Fitting a nanobody to a helical site on an integrase

A binder at this site had to pair with charged side chains while covering the hydrophobic groups between them, across a helical surface and its neighbouring loops. The target was a tyrosine-type recombinase/integrase from Gammaproteobacteria, possibly a single domain of it. All structures and outcomes here were predicted by a model, and real binding may differ.

Target sequence: LLGELAVGFDQHPQDCMLALMMLCHGTRAGETRQARWSYLTLGEQGEWFIPAENTKTRCEHRLPLTQQVCVLLERYRAWQSSKGYKGAYMFPARNRG

Starting nanobody: QVQLQESGGGLVQPGGSLRLSCAASGSTDRIFVMGWYRQAPGKQREQVATISRYGFAYYADSVKGRFTISRDNAKNTVYLQMNSLKPEDTAVYYCNAFVQDGRGDFYDSWGQGTQVTVSS

Computed backbone of the complex, before any changes:
Amino acid sequence: LLGELAVGFDQHPQDCMLALMMLCHGTRAGETRQARWSYLTLGEQGEWFIPAENTKTRCEHRLPLTQQVCVLLERYRAWQSSKGYKGAYMFPARNRG
Amino acid sequence: QVQLQESGGGLVQPGGSLRLSCAASGSTDRIFVMGWYRQAPGKQREQVATISRYGFAYYADSVKGRFTISRDNAKNTVYLQMNSLKPEDTAVYYCNAFVQDGRGDFYDSWGQGTQVTVSS
């Protein structure tokens, strides 16, 4: 599954990265779509912080990121930058400027 | 804070080549994505190339096949090999890095720019 998402990554990077984050961490679309780059720690001890206000349960989460996910996240950021995006959100709204 | 210093710009004839370098210094912060952007007078700054720590690179359509981005992670240095240069490539070239500080917060760092002029 992870390999299949990586194969489709170059064609649909945002959708593939979103699906990967949800599937690998068991998160809901709403809380995943609200992720900000500032909520992540990348590297060997990667972590994704989800603030309480962004969850349905109103409980914060601190989710480990595997090294493989971190590699894809860094590739994803390189792609975002290549499209001129430098914003704080990992998954900005589609079809908006 | 990470400081970026570009070098390698200059004047070159059409069809010529230049290699830009950008070295990062001044911090223990981790540098993830590096890239090159350019801005010609009166135009918007545009992406030229970006590269992850693992070598995944993306290029603007206007430079594909002519420019190659690479990086040396041990030296925290990114390079842009520019071949088959055209007058349209004339611009100030800026180095950029996506960086994570010691507390885990992300920021972008920018260099001061280096001029590339392609002219007869």

Numbering is sequential along each chain and follows no antibody scheme. At the start, the nanobody's CDR2 lay along the target helix spanning V71 to S82, CDR1 touched that helix and target L42, and CDR3 reached target W37, L40, L42, R77 and K86. Each mutant was made from the incumbent, the best nanobody so far.

The first mutant combined R to Y at position 30, S to W at 52 and Y to N at 58, and computed binding went down sharply. Binder Y58 had hydrogen-bonded to target R75 and lain against A78, W79 and S82, while the other two residues only grazed the target. No reliable pose emerged, so the damage could not be apportioned.

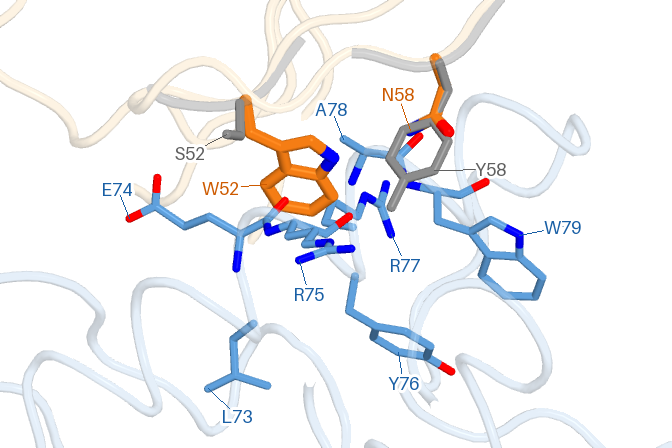
Y to N at 58 and S to W at 52 are overlaid on the earlier pose near target L73 to W79, with old side chains gray, new ones orange and target residues blue. Here and below, any dashes link polar atoms that lie close in one sampled model; the text counts only contacts that most of the models share.

F to D at position 98 gave a better predicted binder. The phenylalanine had rested against target W37 and R77; the aspartate gave up W37 but kept R77 and formed a salt bridge with it. Binder F106 also traded target L40 and L42 for R77. Pairing the arginine's charge apparently outweighed the lost packing, and this mutant became the incumbent.

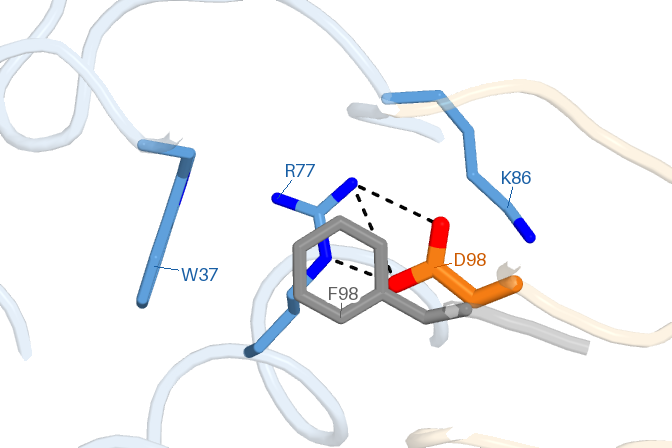
F to D at 98 is shown with target W37, R77 and K86.

D to N at position 105 left computed binding about level and was not kept. Both side chains merely brushed target S38, so the charge seemed to contribute little.

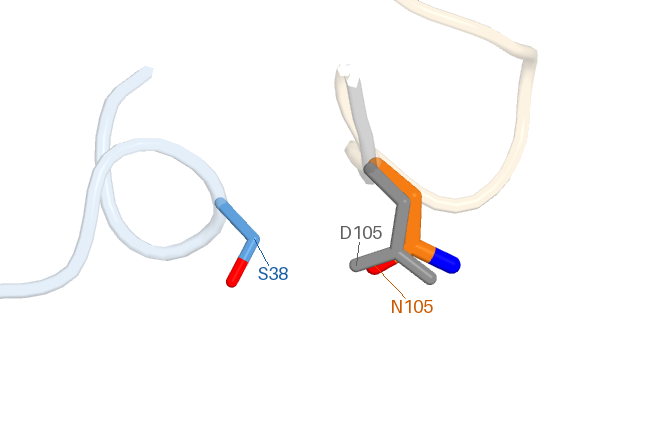
D to N at 105 is shown beside target S38.

With S to N at position 52, R to N at 53 and D to M at 98, the nanobody was predicted to bind far more weakly. It could not be placed reliably. The substitutions removed the charges that had paired with target E74 and R77, a plausible cause, though none was isolated.

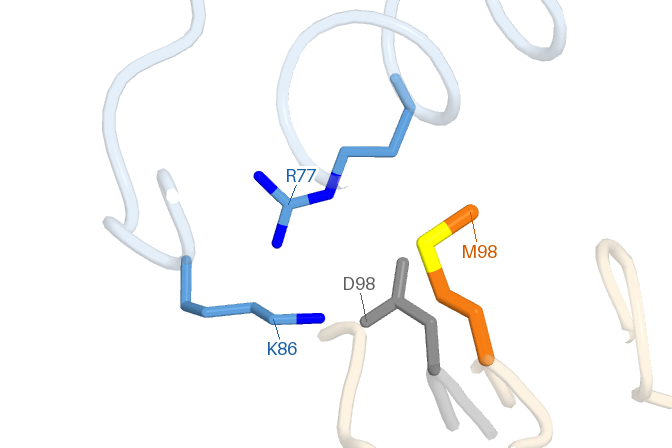
D to M at 98 is shown with target R77 and K86.

Y to F at position 54 with Y to Q at 58 made a much poorer predicted binder. The glutamine scarcely reached target R75, where the tyrosine had hydrogen-bonded to both D10 and R75. The pose shifted, bringing binder F54 against target L42, G43 and C70 and breaking binder T50's hydrogen bond to the backbone of target A78.

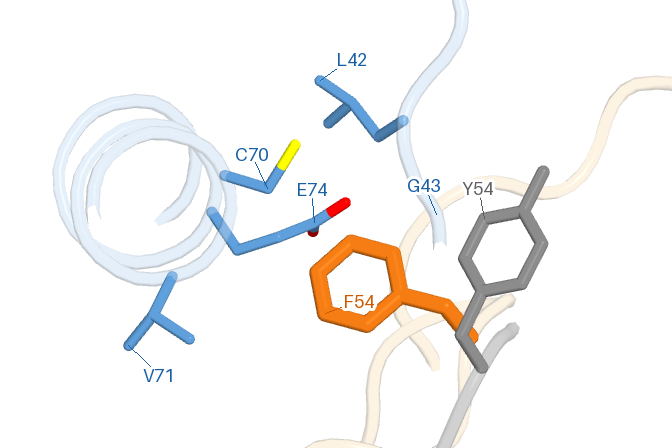
Y to F at 54 is shown near target L42, G43, C70, V71 and E74, with the old binder overlaid on the new pose.

R to V at position 53, D to Q at 98 and G to H at 104 sent computed binding far down. Again the partners of target E74 and R77 were neutralized together, and again no dependable pose remained to interpret.

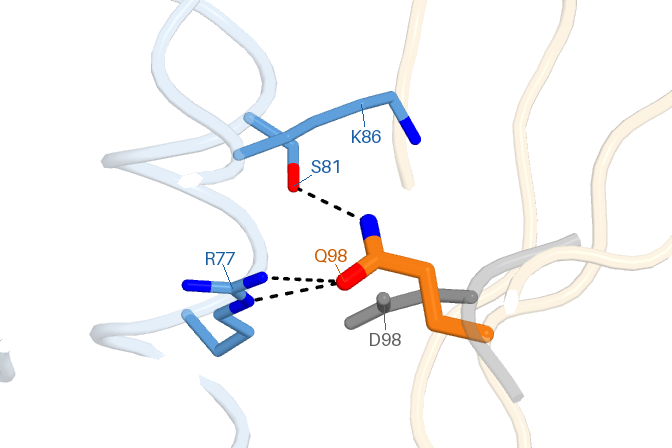
D to Q at 98 is shown with target R77, S81 and K86.

After S to D at position 52, binding was predicted to be weaker. The serine had nestled against target E74, whereas the aspartate hardly touched the helix, probably because the two carboxylates repelled each other. Binder T50 and Y58 also lost their hydrogen bonds to target A78 and R75, respectively.

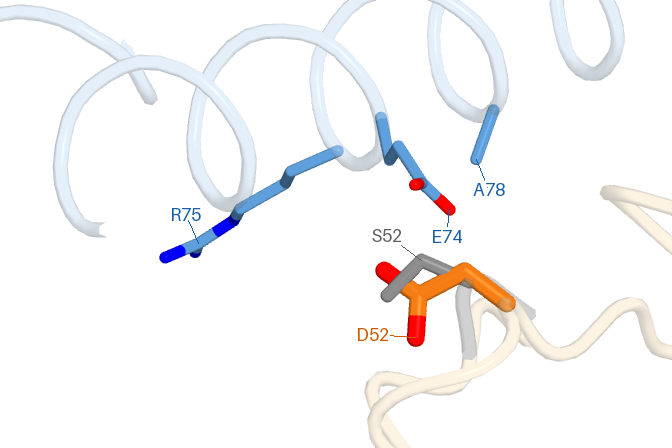
S to D at 52 is shown with target E74, R75 and A78.

N to W at position 96 with D to F at 98 produced a far poorer predicted binder. The tryptophan exchanged a hydrogen bond to target K86 for packing against S81, and the phenylalanine regained target W37 at the cost of the R77 salt bridge. Binder D108 also lost target K86, suggesting that aromatic bulk was a poor replacement for polar partners at this basic patch.

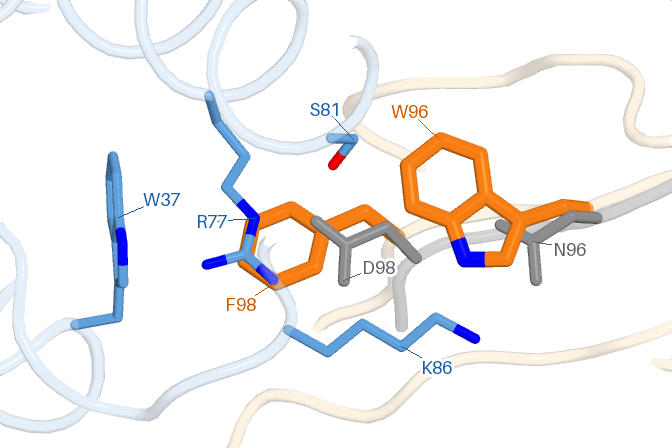
D to F at 98 and N to W at 96 are shown with target W37, R77, S81 and K86.

Y to N at position 58, now alone, drove computed binding steeply down. The asparagine retained only target S82, losing the hydrogen bonds to D10 and R75 and the packing across R75, A78 and W79. It was presumably too short to replace either the ring or its hydroxyl.

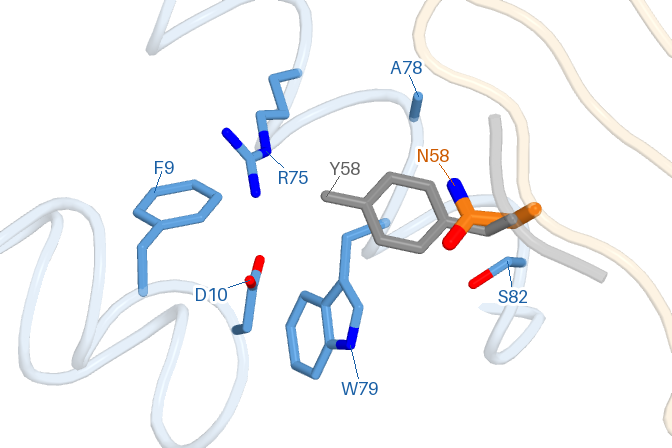
Y to N at 58 is shown with target D10, R75, A78, W79 and S82.

D to E at position 105 made no real difference to predicted binding, and the incumbent stayed. The longer acid still only skimmed target S38.

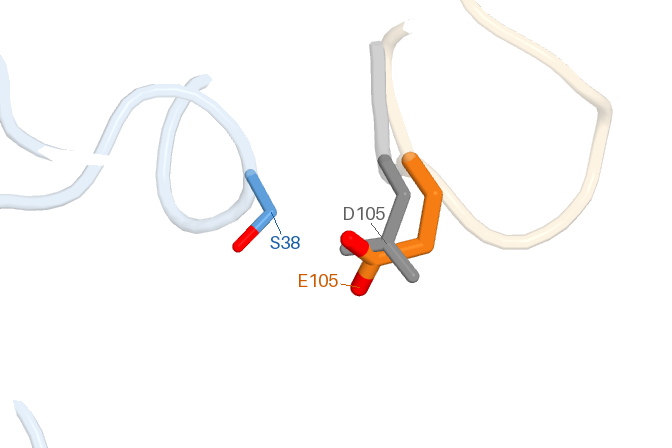
D to E at 105 is shown beside target S38.

The mutant with F to V at position 56 was predicted to bind more weakly. Both residues touched target R75, but a flat ring probably covered the arginine better than a short branched chain. Binder D98 also lost its packing against target R77.

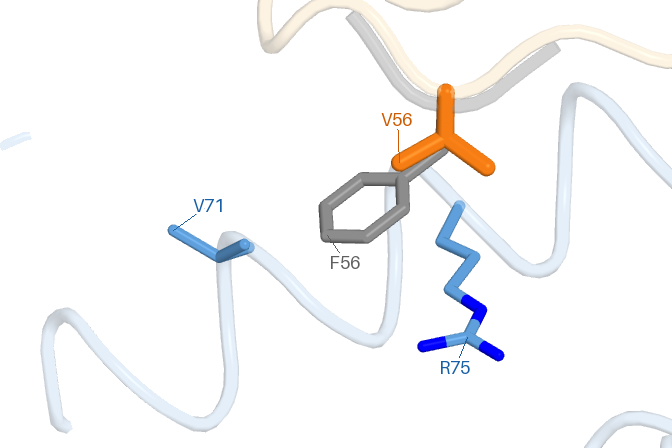
F to V at 56 is shown with target V71 and R75.

With V to L at position 33, G to E at 104 and D to L at 108, computed binding went down heavily. Binder V33 had fitted against target R77 and A78, and binder D108 had paired with target K86. Crowding or the lost charge could have been responsible, but the pose was too uncertain to tell.

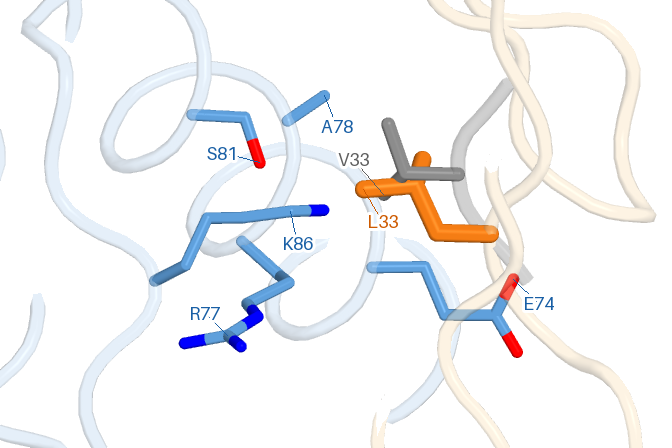
V to L at 33 is shown with target E74, R77, A78, S81 and K86.

F to Q at position 56 with Q to M at 100 yielded a poorer predicted binder. Binder Q56 still touched target R75, while the methionine met target W37 in place of a hydrogen bond to the L40 backbone. Hydrogen bonds to target A78 and R75 disappeared too, and either substitution could have been the cause.

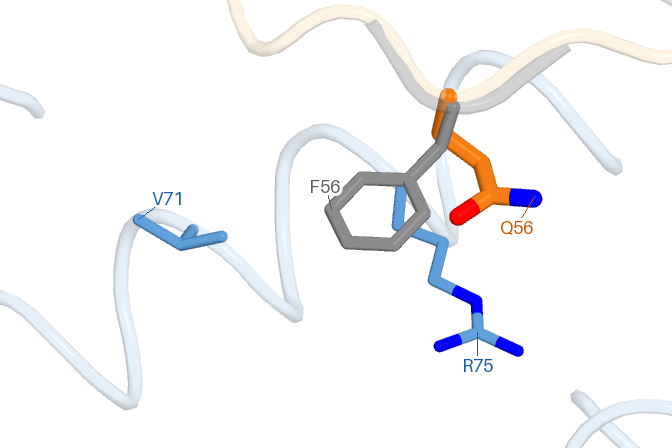
F to Q at 56 is shown with target V71 and R75.

A mutant carrying F to L at position 56, Y to T at 58 and F to G at 106 was predicted to bind much more weakly. It had no trustworthy pose, perhaps because the rings covering target R75, W79, W37 and R77 were all gone.

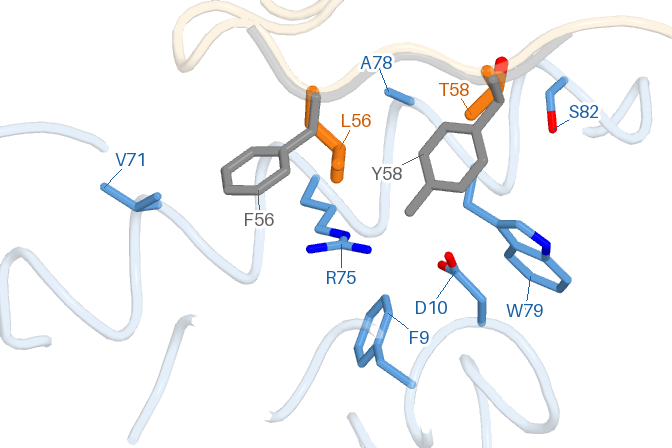
Y to T at 58 and F to L at 56 are overlaid on the earlier pose near target D10, V71, R75 and W79.

F to V at position 32, R to G at 103 and G to R at 104 sent computed binding up. The valine kept target L42 and E74, and position 103 had no lasting contact before or after. Where glycine had hardly touched, binder R104 lay along target S38 to T41 and hydrogen-bonded to the S38 backbone, despite the like charge of target R62 nearby. Binder Q100 and F106 also gained target L42. The added coverage was a likely explanation, though untested alone, and all three substitutions entered the incumbent.

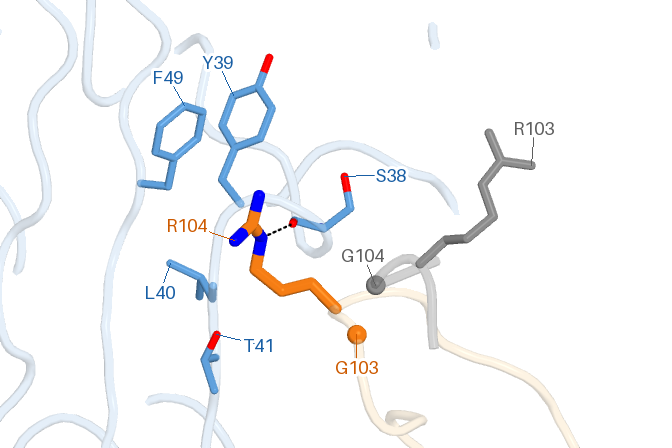
G to R at 104 and R to G at 103 are shown with target S38 to T41 and F49.

N to E at position 96 with F to Q at 106 brought computed binding down. The glutamate gained a salt bridge to target K86 and the glutamine a hydrogen bond to target R77, but binder positions 106 and 32 both lost target L42. The new polar contacts apparently did not repay the lost hydrophobic packing.

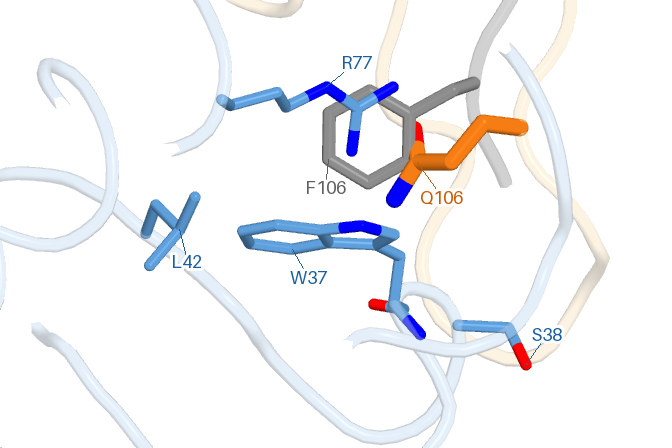
F to Q at 106 is shown with target W37, S38, L42 and R77.

With T to D at position 28 and D to N at 105, the nanobody was predicted to bind more tightly, and both were kept. Direct contacts did not explain this: position 28 had no persistent partner, and 105 still just brushed target S38. The effect may have been indirect, since binder R30 settled against target L42 and G43 and took over the E74 salt bridge from binder R53.

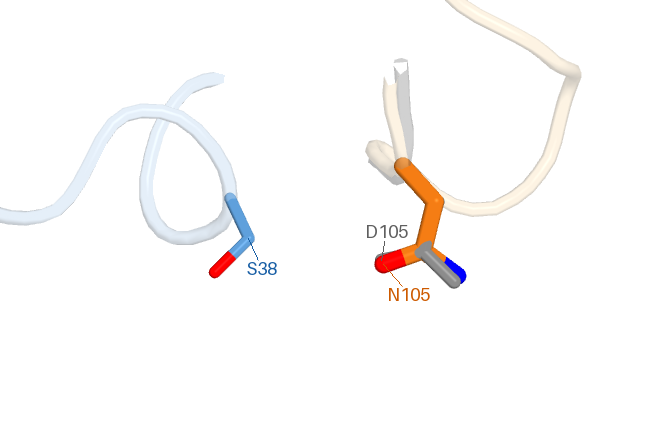
D to N at 105 is shown next to target S38.

That mutant was the best overall and a far better predicted binder than the start, having acquired D28, V32, D98, G103, R104 and N105.

Final nanobody: QVQLQESGGGLVQPGGSLRLSCAASGSDDRIVVMGWYRQAPGKQREQVATISRYGFAYYADSVKGRFTISRDNAKNTVYLQMNSLKPEDTAVYYCNADVQDGGRNFYDSWGQGTQVTVSS

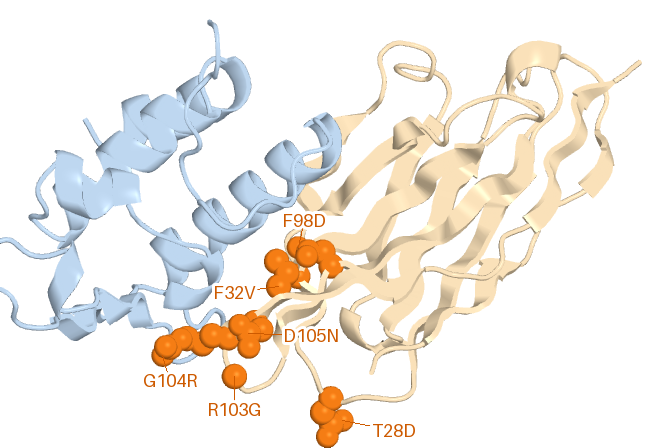
The final complex is shown with the target pale blue, the binder pale orange and side chains changed from the start as orange spheres.

The predictions favored a binder with aromatic rings against the target helix: tyrosine at 58, to pack and to hydrogen-bond with target D10 and R75, and phenylalanine at 56 over R75. They favored aspartate at 98 for target R77, and the best design also met target K86 with binder N96 and D108, and target E74 with an arginine. Along target W37 to L42, it combined hydrophobic cover from binder V32 and F106 with backbone hydrogen bonds from binder Q100 and R104, while position 105 tolerated D, E or N. The changes to avoid were shrinking the side chains at 56 or 58, placing an acid at 52 beside target E74, and combinations that stripped away salt bridges or uncovered target L42.